User: The target is a bacterial integron gene cassette protein.
Target sequence: MTRPISSIEATVLENAVRIGAVGNLSPETVASIRQLSVTATCKCGCATVWFGPKGDAAKGSIAAEACGTWNGVTIDIIVWCTDGQIVGLEVVGAGKVGLPDPTSVRSMEQWFQAP
Starting antibody Fv, numbered sequentially along each chain: VH: QVQLQESGPGLVAPSQSLSITCTVSGFSLTKDHDNWVRQPPGKGLEWLGMILSNGNTLYNSALKSRLSISKDNSKSQVFLKMNSLHTDDTARYYCARLYLLSDAYWGQGTTVTVSS VL: DIVLTQSPASLSASVGETVTITCRASGNIQGVFAWYQQKQGKSPQLLVYYAVNLEDGVPSRFSGSGSGTQYSLKINSLQPDDFGSYYCQHSYRGFTFGGGTKLEIK

The predicted pose of the binder on its target:
């Protein structure tokens, strides 16, 4: 089912891109995050979402990597891009994990350097 | 394909310094982190430290005073230096990209023997 | 510093048996936990990440479990290729390995 990106999905995605960029997305692409449409979700029921006509098959390279917290546990946040377009927001953690608290998003450097 | 290859001196005298080079391919050191781990003969794994993509370092607190990790992003090389060697520093030394993002890659390791 | 206490240090078992290796953390590591297998003379290889997720190519007879401070690796129906050493590891605000478990054929 196709649906608009949710406000919390968009905020997590914007924070991950701002905080954990590992490539250069154009300012126009970043500015259009809130106009993305979710075209596929993870079969496992985790909070991973895909954008664009190919769903998860469009997976290309990593535009951003970050960490966040969901229900007291750490999760990875991966932003996927193909041809300069954001194609996925993937979350990885211990089993079936939800979308992290947007305020908990931090870079891999911040993660390792935390006191 | 991600690959890591260690190159070290083999035999080093006590009180001298150890220098090991890790050459990486298949990823960029400006994007990713690199770790050093050692394993004495017949014993367990000991994390030594890491260099982050931004160049900052973290060290095993027990060894911090003797360790220095640096890198050259343009040559895809990470360097480990350990000063004031003891015979207890005899080990196989690994360069590794350790688990955080469901990826873990290890070099083959290089054996360093500290002997008078 | 959060330390890992891994047990047992050594274990003898026969092909076809089921074994469990445990690892206890001195503080909550929020599931940032992995298991590695190391065969004699080889580099360690990742088996389980985020406590419960099998790395690609790892047989389904391996399973990881646990949360908080208690973690386990279970190997069902041991095969000859499973003998070697096993290490737990956390990556919560640093990296720490457990002391290892040597799994030997009986």
């Amino acid at each position: 089912m196709t649906r608009p990106i949710s406000s919390i999905e968009a905020t997590v995605l914007e924070n991950a891109v701002r905080i954990g960029a590992v490539g250069n997305l154009s300012p126009e692409t970043v500015a259009s995050i809130r106009q993305l449409s979710v075209t596929a979700t993870c079969k496992c029921g985790c909070a991973t979402v895909w954008f664009g006509p190919k769903g998860d098959a469009a997976k290309g390279s990593i535009a951003a990597e970050a960490c966040g917290t969901w229900n007291g546990v750490t999760i990875d946040i991966i932003v996927w891009c193909t041809d300069g377009q954001i194609v996925g927001l993937e979350v990885v953690g211990a089993g079936k994990v939800g979308l992290p608290d947007p305020t908990s998003v931090r870079s891999m450097e911040q993660w390792f350097q935390a006191p | 394909q991600v690959q890591l290859q260690e190159s070290g001196p083999g035999l080093v005298a006590p009180s001298q310094s150890l220098s090991i080079t890790c050459t990486v391919s298949g990823f960029s050191l400006t994007k990713d982190h690199d770790n050093w781990v050692r394993q004495p003969p017949g014993k367990g794994l000991e994390w030594l430290g890491m260099i982050l993509s931004n160049g900052n370092t973290l060290y095993n607190s027990a060894l911090k005073s003797r360790l220095s990790i640096s890198k050259d992003n343009s040559k895809s090389q990470v360097f480990l230096k350990m000063n004031s060697l003891h015979t207890d520093d005899t080990a196989r030394y690994y360069c590794a990209r350790l688990y955080l993002l469901s990826d873990a890659y290890w070099g083959q390791g290089t054996t360093v023997t500290v002997s008078s | 510093d959060i330390v890992l206490t891994q047990s047992p240090a050594s274990l003898s078992a026969s092909v076809g048996e089921t074994v469990t290796i445990t690892c206890r953390a001195s503080g909550n590591i929020q599931g940032v936990f992995a298991w590695y297998q190391q065969k004699q003379g080889k580099s360690p290889q990742l088996l389980v990440y985020y406590a419960v997720n099998l790395e690609d190519g790892v047989p389904s007879r391996f399973s990881g479990s646990g949360s908080g401070t208690q973690y386990s690796l279970k190997i069902n129906s041991l095969q000859p290729d499973d003998f070697g050493s096993y290490y737990c590891q956390h990556s919560y605000r640093g990296f720490t390995f457990g002391g290892g478990t040597k799994l030997e054929i009986k």

Advisor: Every structure and binding outcome here comes from computed predictions of the interface, not from measurement.

User: Weaker or stronger than the starting reference: the binder with VH Asn56Arg and VL Tyr92Gly?

Advisor: Much weaker, by prediction, with no reliable pose. VH Asn56 only grazes target Gln113, whereas VL Tyr92 rests against target Trp111. Losing that aromatic contact may be responsible, though the arginine could contribute.

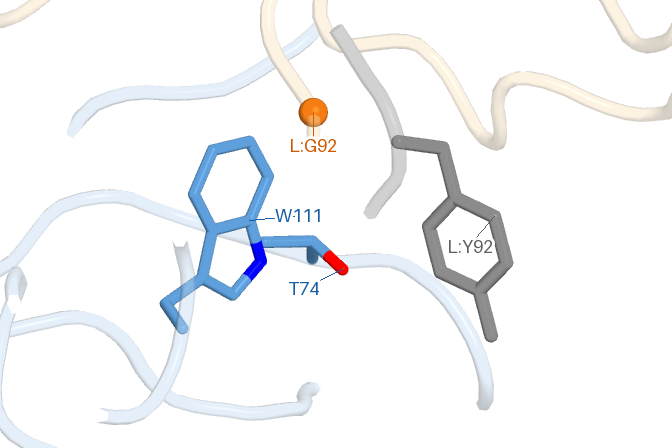
VL Tyr92Gly near target Thr74 and Trp111, with old side chains gray, new ones orange and target residues blue. Here and below, any dashes link polar atoms that lie close in one sampled model; the text follows the consensus of the predictions, so the two can differ.

User: Is it correct that VH Leu100Met with VL Tyr50Gln and Arg93Asn outperforms the reference?

Advisor: Incorrect; it is predicted to underperform badly, and its placement is uncertain. In the reference, VH Leu100 touches target Met108, Trp111 and Phe112, VL Tyr50 hydrogen-bonds to target Asp76, and VL Arg93 meets target Ala114 and Pro115. Three contact sites change together, so blame cannot be assigned.

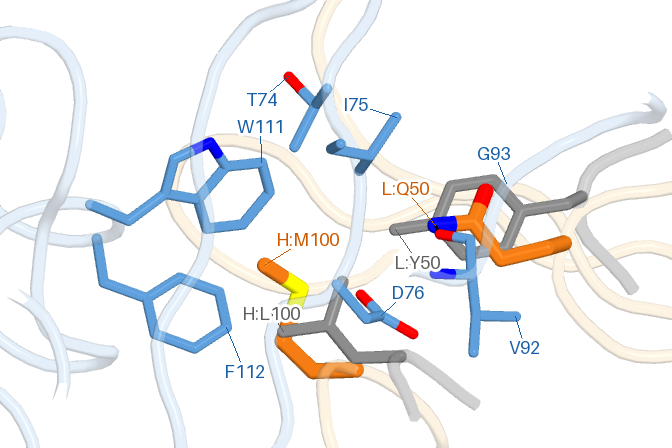
VL Tyr50Gln and VH Leu100Met with target Asp76, Trp111 and Phe112.

User: Would I regret ordering VH Leu52Gln with VL Tyr49Leu?

Advisor: Probably; predicted binding is far worse, without a dependable pose. VH Leu52 lies against target Glu109, Phe112 and Gln113, while framework VL Tyr49 just brushes target Val92. Polar glutamine may suit the Phe112 ring poorly, but neither edit is isolated.

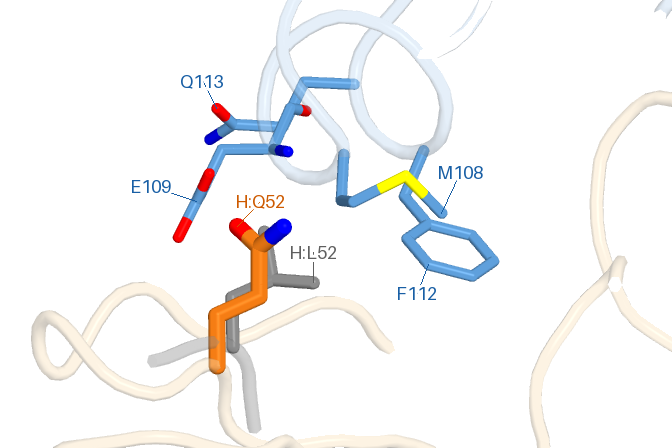
VH Leu52Gln, overlaid on the reference pose, near target Glu109, Phe112 and Gln113.

User: Predict the effect of VL Tyr50Val on complex formation.

Advisor: Complex formation is predicted to be strongly disfavoured, and no convincing pose emerges. VL Tyr50 hydrogen-bonds to both the side chain and backbone of target Asp76 and covers target Val92, Gly93 and Ala94. Valine has neither the hydroxyl nor the broad ring, which probably explains the loss.

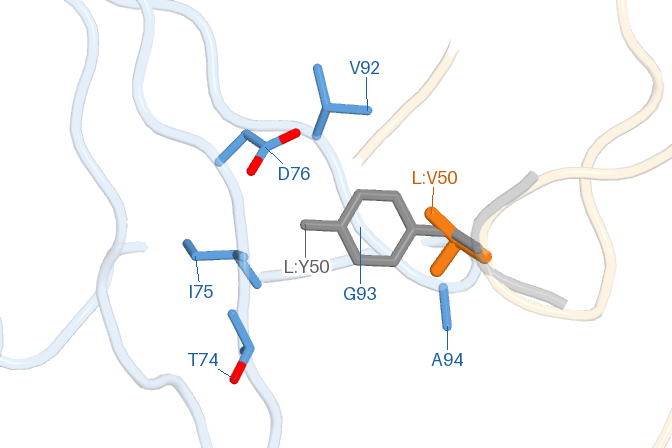
VL Tyr50Val, overlaid on the reference pose, near target Asp76, Val92, Gly93 and Ala94.

User: Would VH Leu100Asp with VL Gln30Phe and Val32Thr outcompete the reference?

Advisor: No, it is predicted to lose heavily, with no trustworthy pose. Aspartate brings charge to VH Leu100's hydrophobic surroundings, phenylalanine cannot keep VL Gln30's hydrogen bond to target Thr74, and threonine adds polarity where VL Val32 meets target Trp111. Any of these could hurt.

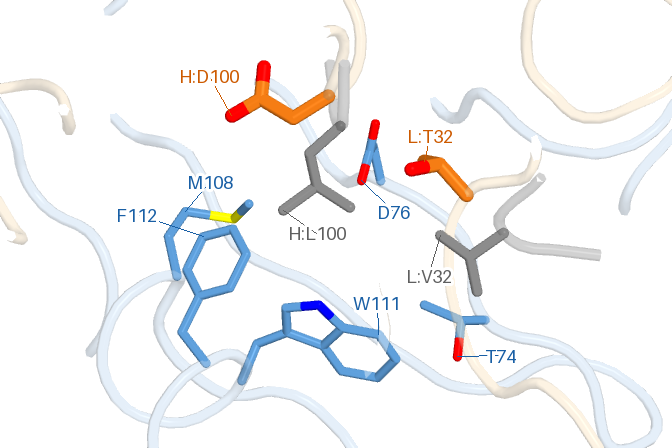
VH Leu100Asp and VL Val32Thr, overlaid on the reference pose, near target Thr74, Met108 and Trp111.

User: Are VH His33Phe, Leu52Tyr and Asn56Lys together predicted to strengthen or weaken binding?

Advisor: They are predicted to weaken it greatly, leaving the pose unresolved. VH His33 and Leu52 both touch target Phe112, so two larger rings might crowd it. The lysine's role is unknown.

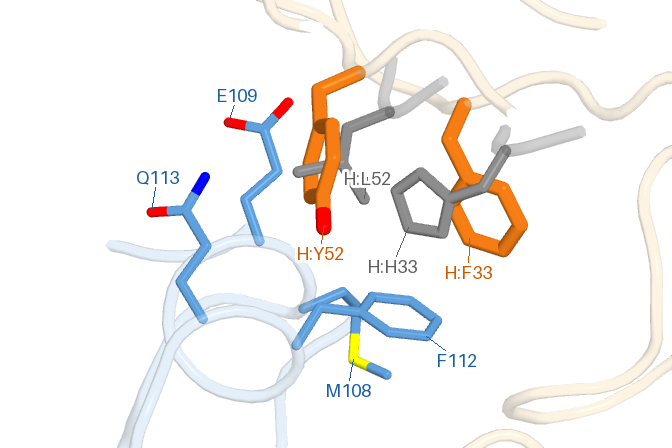
VH Leu52Tyr and His33Phe with target Met108, Glu109, Phe112 and Gln113.

User: Weaker or stronger: VH Leu52Ile with VL Tyr49Arg and Asn53Ile?

Advisor: Far weaker in the prediction, with no credible pose. Isoleucine branches closer to the backbone than VH Leu52, possibly fitting target Phe112 less well, and cannot copy VL Asn53's side-chain hydrogen bonding near target Gly93. The arginine adds a framework charge, further clouding the cause.

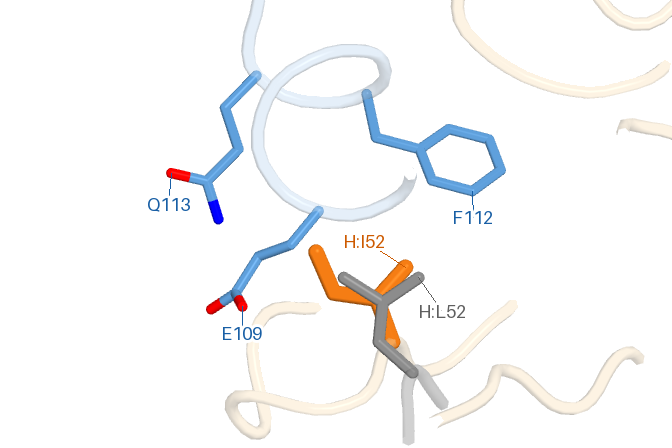
VH Leu52Ile with target Glu109, Phe112 and Gln113.

User: Is it correct that VH Asn56Gly outperforms the reference?

Advisor: Incorrect; predicted performance is on par. Both residues only skim target Gln113, so this side chain seems dispensable here. Elsewhere, VL Arg93 stops packing against target Pro115, at no evident cost.

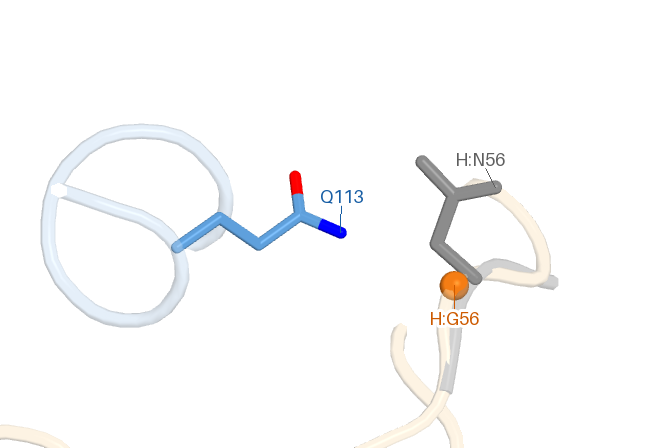
VH Asn56Gly beside target Gln113.

User: Would I regret ordering VH Met50Leu, Ser53Gln and Leu101Val?

Advisor: Not really; predicted binding is about unchanged. VH Leu50 keeps methionine's contact with target Phe112. VH Val101 retains target Glu65, Asp76 and Met108 and adds Ile78, while VH Gln53 loses serine's hydrogen bond to target Glu109. The changes may be individually mild or may cancel.

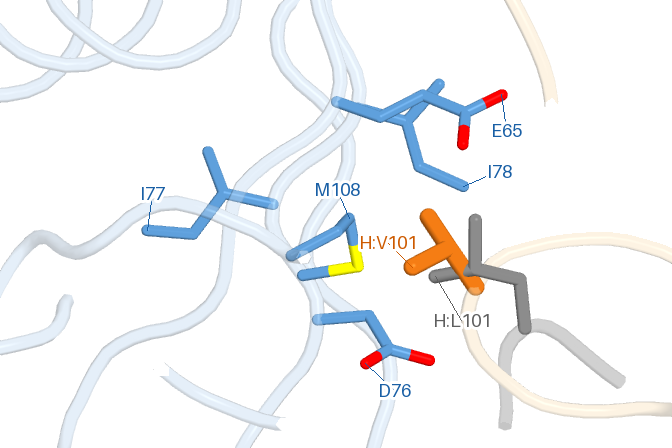
VH Leu101Val with target Glu65, Asp76, Ile78 and Met108.

User: Predict the effect of VH Leu29Arg, His33Phe and Leu98Ser on complex formation.

Advisor: It is predicted to be strongly favoured, and this becomes the reference. VH Phe33 keeps histidine's contacts with target Met108 and Phe112 and adds Glu109; a nonpolar ring plausibly suits that patch, although it does not rescue trial 6. VH Arg29 newly reaches target Trp80 and the Gly60 backbone, while VH 98 makes no lasting contact either way. VH Lys31 also gains a salt bridge to target Glu109. No single edit can take the credit.

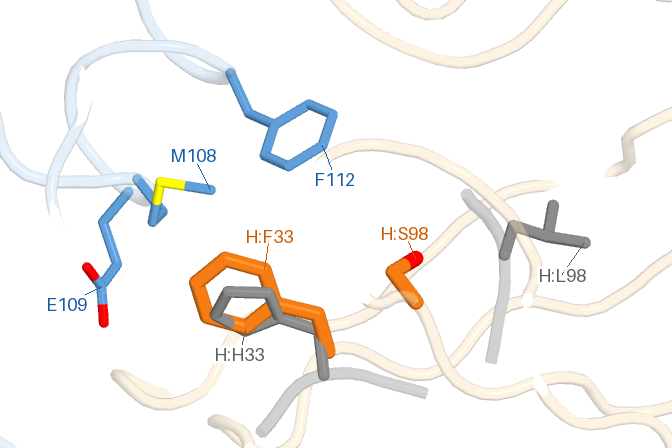
VH His33Phe and Leu98Ser with target Met108, Glu109 and Phe112.

User: Would VH Ser53Ala with Leu58Tyr outcompete that new reference?

Advisor: No, it would be expected to lose. VH 53 still only grazes target Glu109, and VH 58 still touches target Phe112. However, VH Phe33 loses target Glu109, and VH Leu52 and Asn56 lose contacts with target Gln113, suggesting that the larger ring disturbs its neighbours.

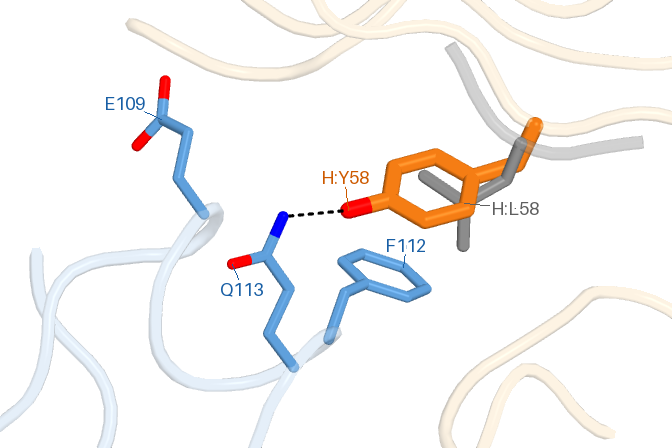
VH Leu58Tyr with target Glu109, Phe112 and Gln113.

User: Are VL Gly94Asp and Phe95Tyr predicted to strengthen or weaken binding?

Advisor: Neither; predicted binding stays about the same. VL 94 remains at the fringe of target Phe112, and VL Tyr95 gives up phenylalanine's packing there, so that contact appears nonessential.

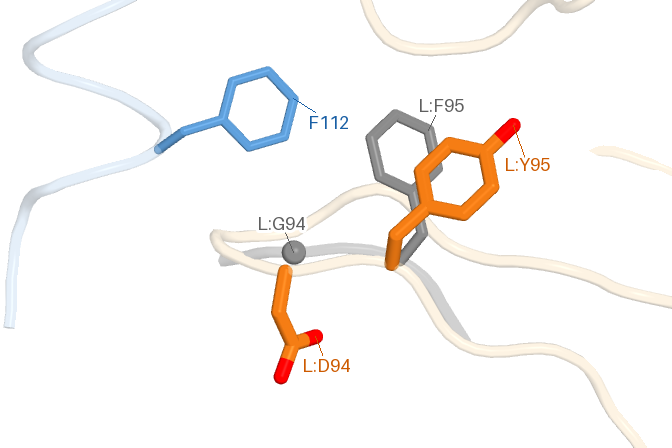
VL Phe95Tyr and Gly94Asp near target Phe112.

User: Weaker or stronger: VL Val52Ala?

Advisor: Neither, by prediction. The shorter side chain loses valine's contact with target Ala94, which apparently contributes little.

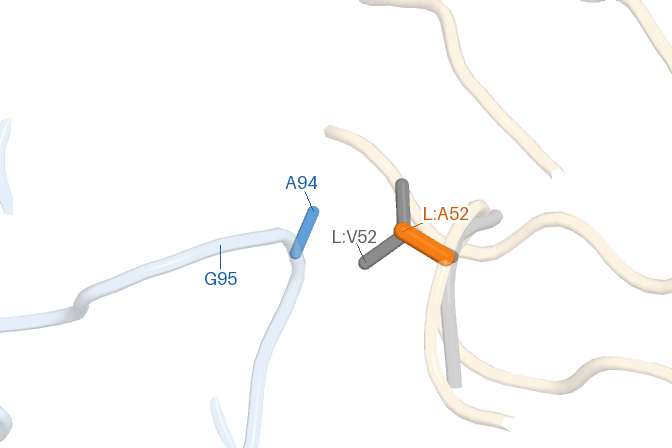
VL Val52Ala near target Ala94 and Gly95.

User: Is it correct that VH Arg29Leu outperforms the reference?

Advisor: Correct; it is predicted to do better and becomes the reference. The restored leucine gives up the hydrogen bond to target Gly60 but nestles against target Ile62 and Trp80, hydrophobic neighbours that plausibly prefer it. Trial 10's gain therefore probably comes from VH Phe33, Ser98 or both.

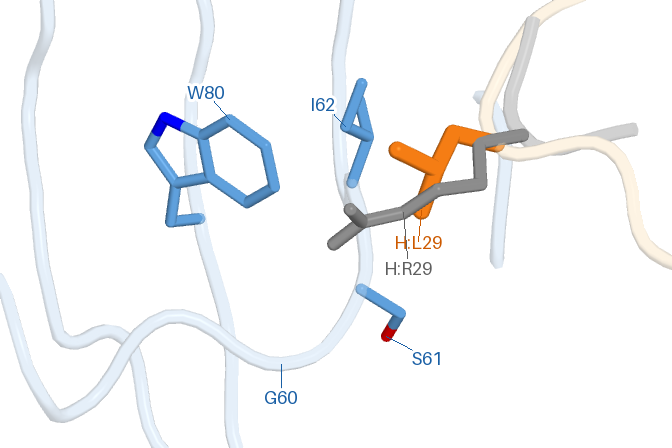
VH Arg29Leu with target Gly60, Ile62 and Trp80.

User: Would I regret ordering VH Lys31Arg, Asn54Gly and Leu58Phe?

Advisor: Probably; predicted binding gets worse. Arginine keeps VH Lys31's charge but loses its salt bridge to target Glu109 and its contact with target Val22. VH Gly54 also largely lets go of Glu109. VH Phe58 adds target Gln113, and VH Asn56 picks up Glu109, but these gains seem not to compensate.

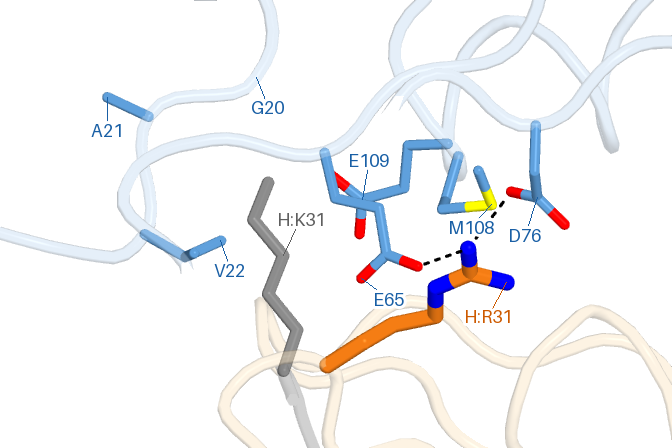
VH Lys31Arg with target Val22, Glu65, Met108 and Glu109.

User: Predict the effect of VH Leu101Arg with VL Tyr92Phe on complex formation.

Advisor: It is predicted to be essentially unaffected. VH Arg101 trades leucine's packing against target Met108 and Phe112 for a salt bridge to target Asp76, while VL Tyr50 loses its hydrogen bond to the Asp76 backbone. These changes may offset each other. VL Phe92 still meets target Trp111, suggesting the hydroxyl is unnecessary.

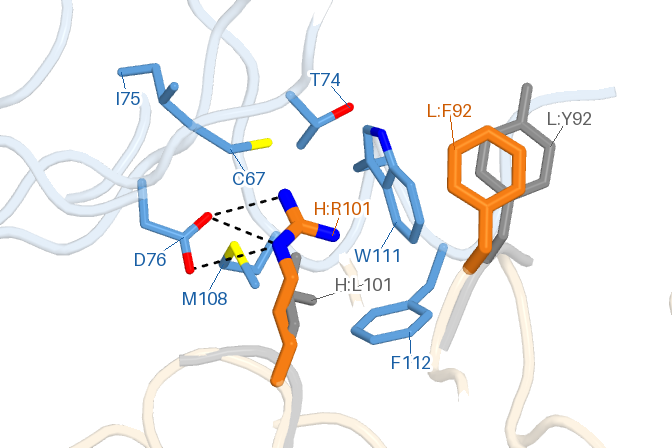
VH Leu101Arg and VL Tyr92Phe with target Asp76, Met108, Trp111 and Phe112.

User: Would VH Asp103Ala with VL Arg93Gly outcompete the reference?

Advisor: Yes, it is predicted to, and it becomes the reference. VL Gly93 exchanges arginine's contacts with target Ala114 for a backbone-to-backbone hydrogen bond with target Trp111, perhaps because glycine lets the loop settle closer. VH 103 has no lasting target contact before or after, but could act indirectly: nearby VH Leu101 gains target Cys67 and a backbone hydrogen bond to target Asp76. Either edit may contribute.

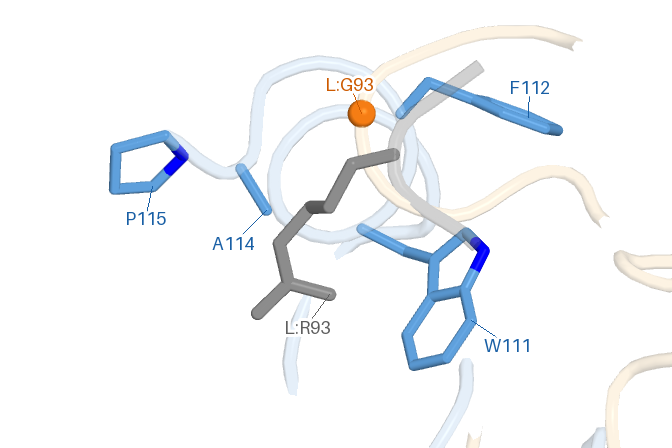
VL Arg93Gly with target Trp111, Phe112, Ala114 and Pro115.

User: Which design is best overall?

Advisor: The trial 17 design, which carries VH His33Phe, Leu98Ser and Asp103Ala plus VL Arg93Gly. It is predicted to bind far better than the start, with a confidently modelled interface.
Its sequence: VH: QVQLQESGPGLVAPSQSLSITCTVSGFSLTKDFDNWVRQPPGKGLEWLGMILSNGNTLYNSALKSRLSISKDNSKSQVFLKMNSLHTDDTARYYCARSYLLSAAYWGQGTTVTVSS VL: DIVLTQSPASLSASVGETVTITCRASGNIQGVFAWYQQKQGKSPQLLVYYAVNLEDGVPSRFSGSGSGTQYSLKINSLQPDDFGSYYCQHSYGGFTFGGGTKLEIK

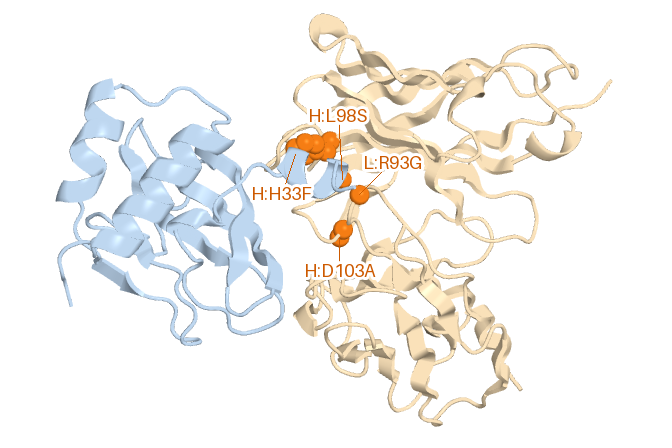
The whole final complex, with the target pale blue, the binder pale orange and side chains that differ from the start as orange spheres.

User: What does this target want from a binder?

Advisor: The predictions favour hydrophobic cover for the target helix bearing Met108, Trp111 and Phe112, supplied by VH Phe33, Leu52 and Leu101 and by VL Val32 and an aromatic ring at VL 92. VH Lys31 pairs with target Glu109, and VL Gly93 accompanies close backbone hydrogen bonding to the helix.

Along the target strand holding Thr74 and Asp76, they favour VL Gln30 as a hydrogen-bond partner, nonpolar VH Leu100 and, most clearly, VL Tyr50 with its ring and hydroxyl. Leucine is preferred to arginine at VH 29, although it makes no steady contact in the final model. VH Asn56 and VL Val52 tolerate trimming.

The predictions argue against shrinking VL Tyr50. More tentatively, since these edits only appear in combinations, they discourage replacing VH Leu52, Leu100 or Lys31, removing the ring at VL 92, and placing an aromatic at VH 58 or a positive charge at VH 56.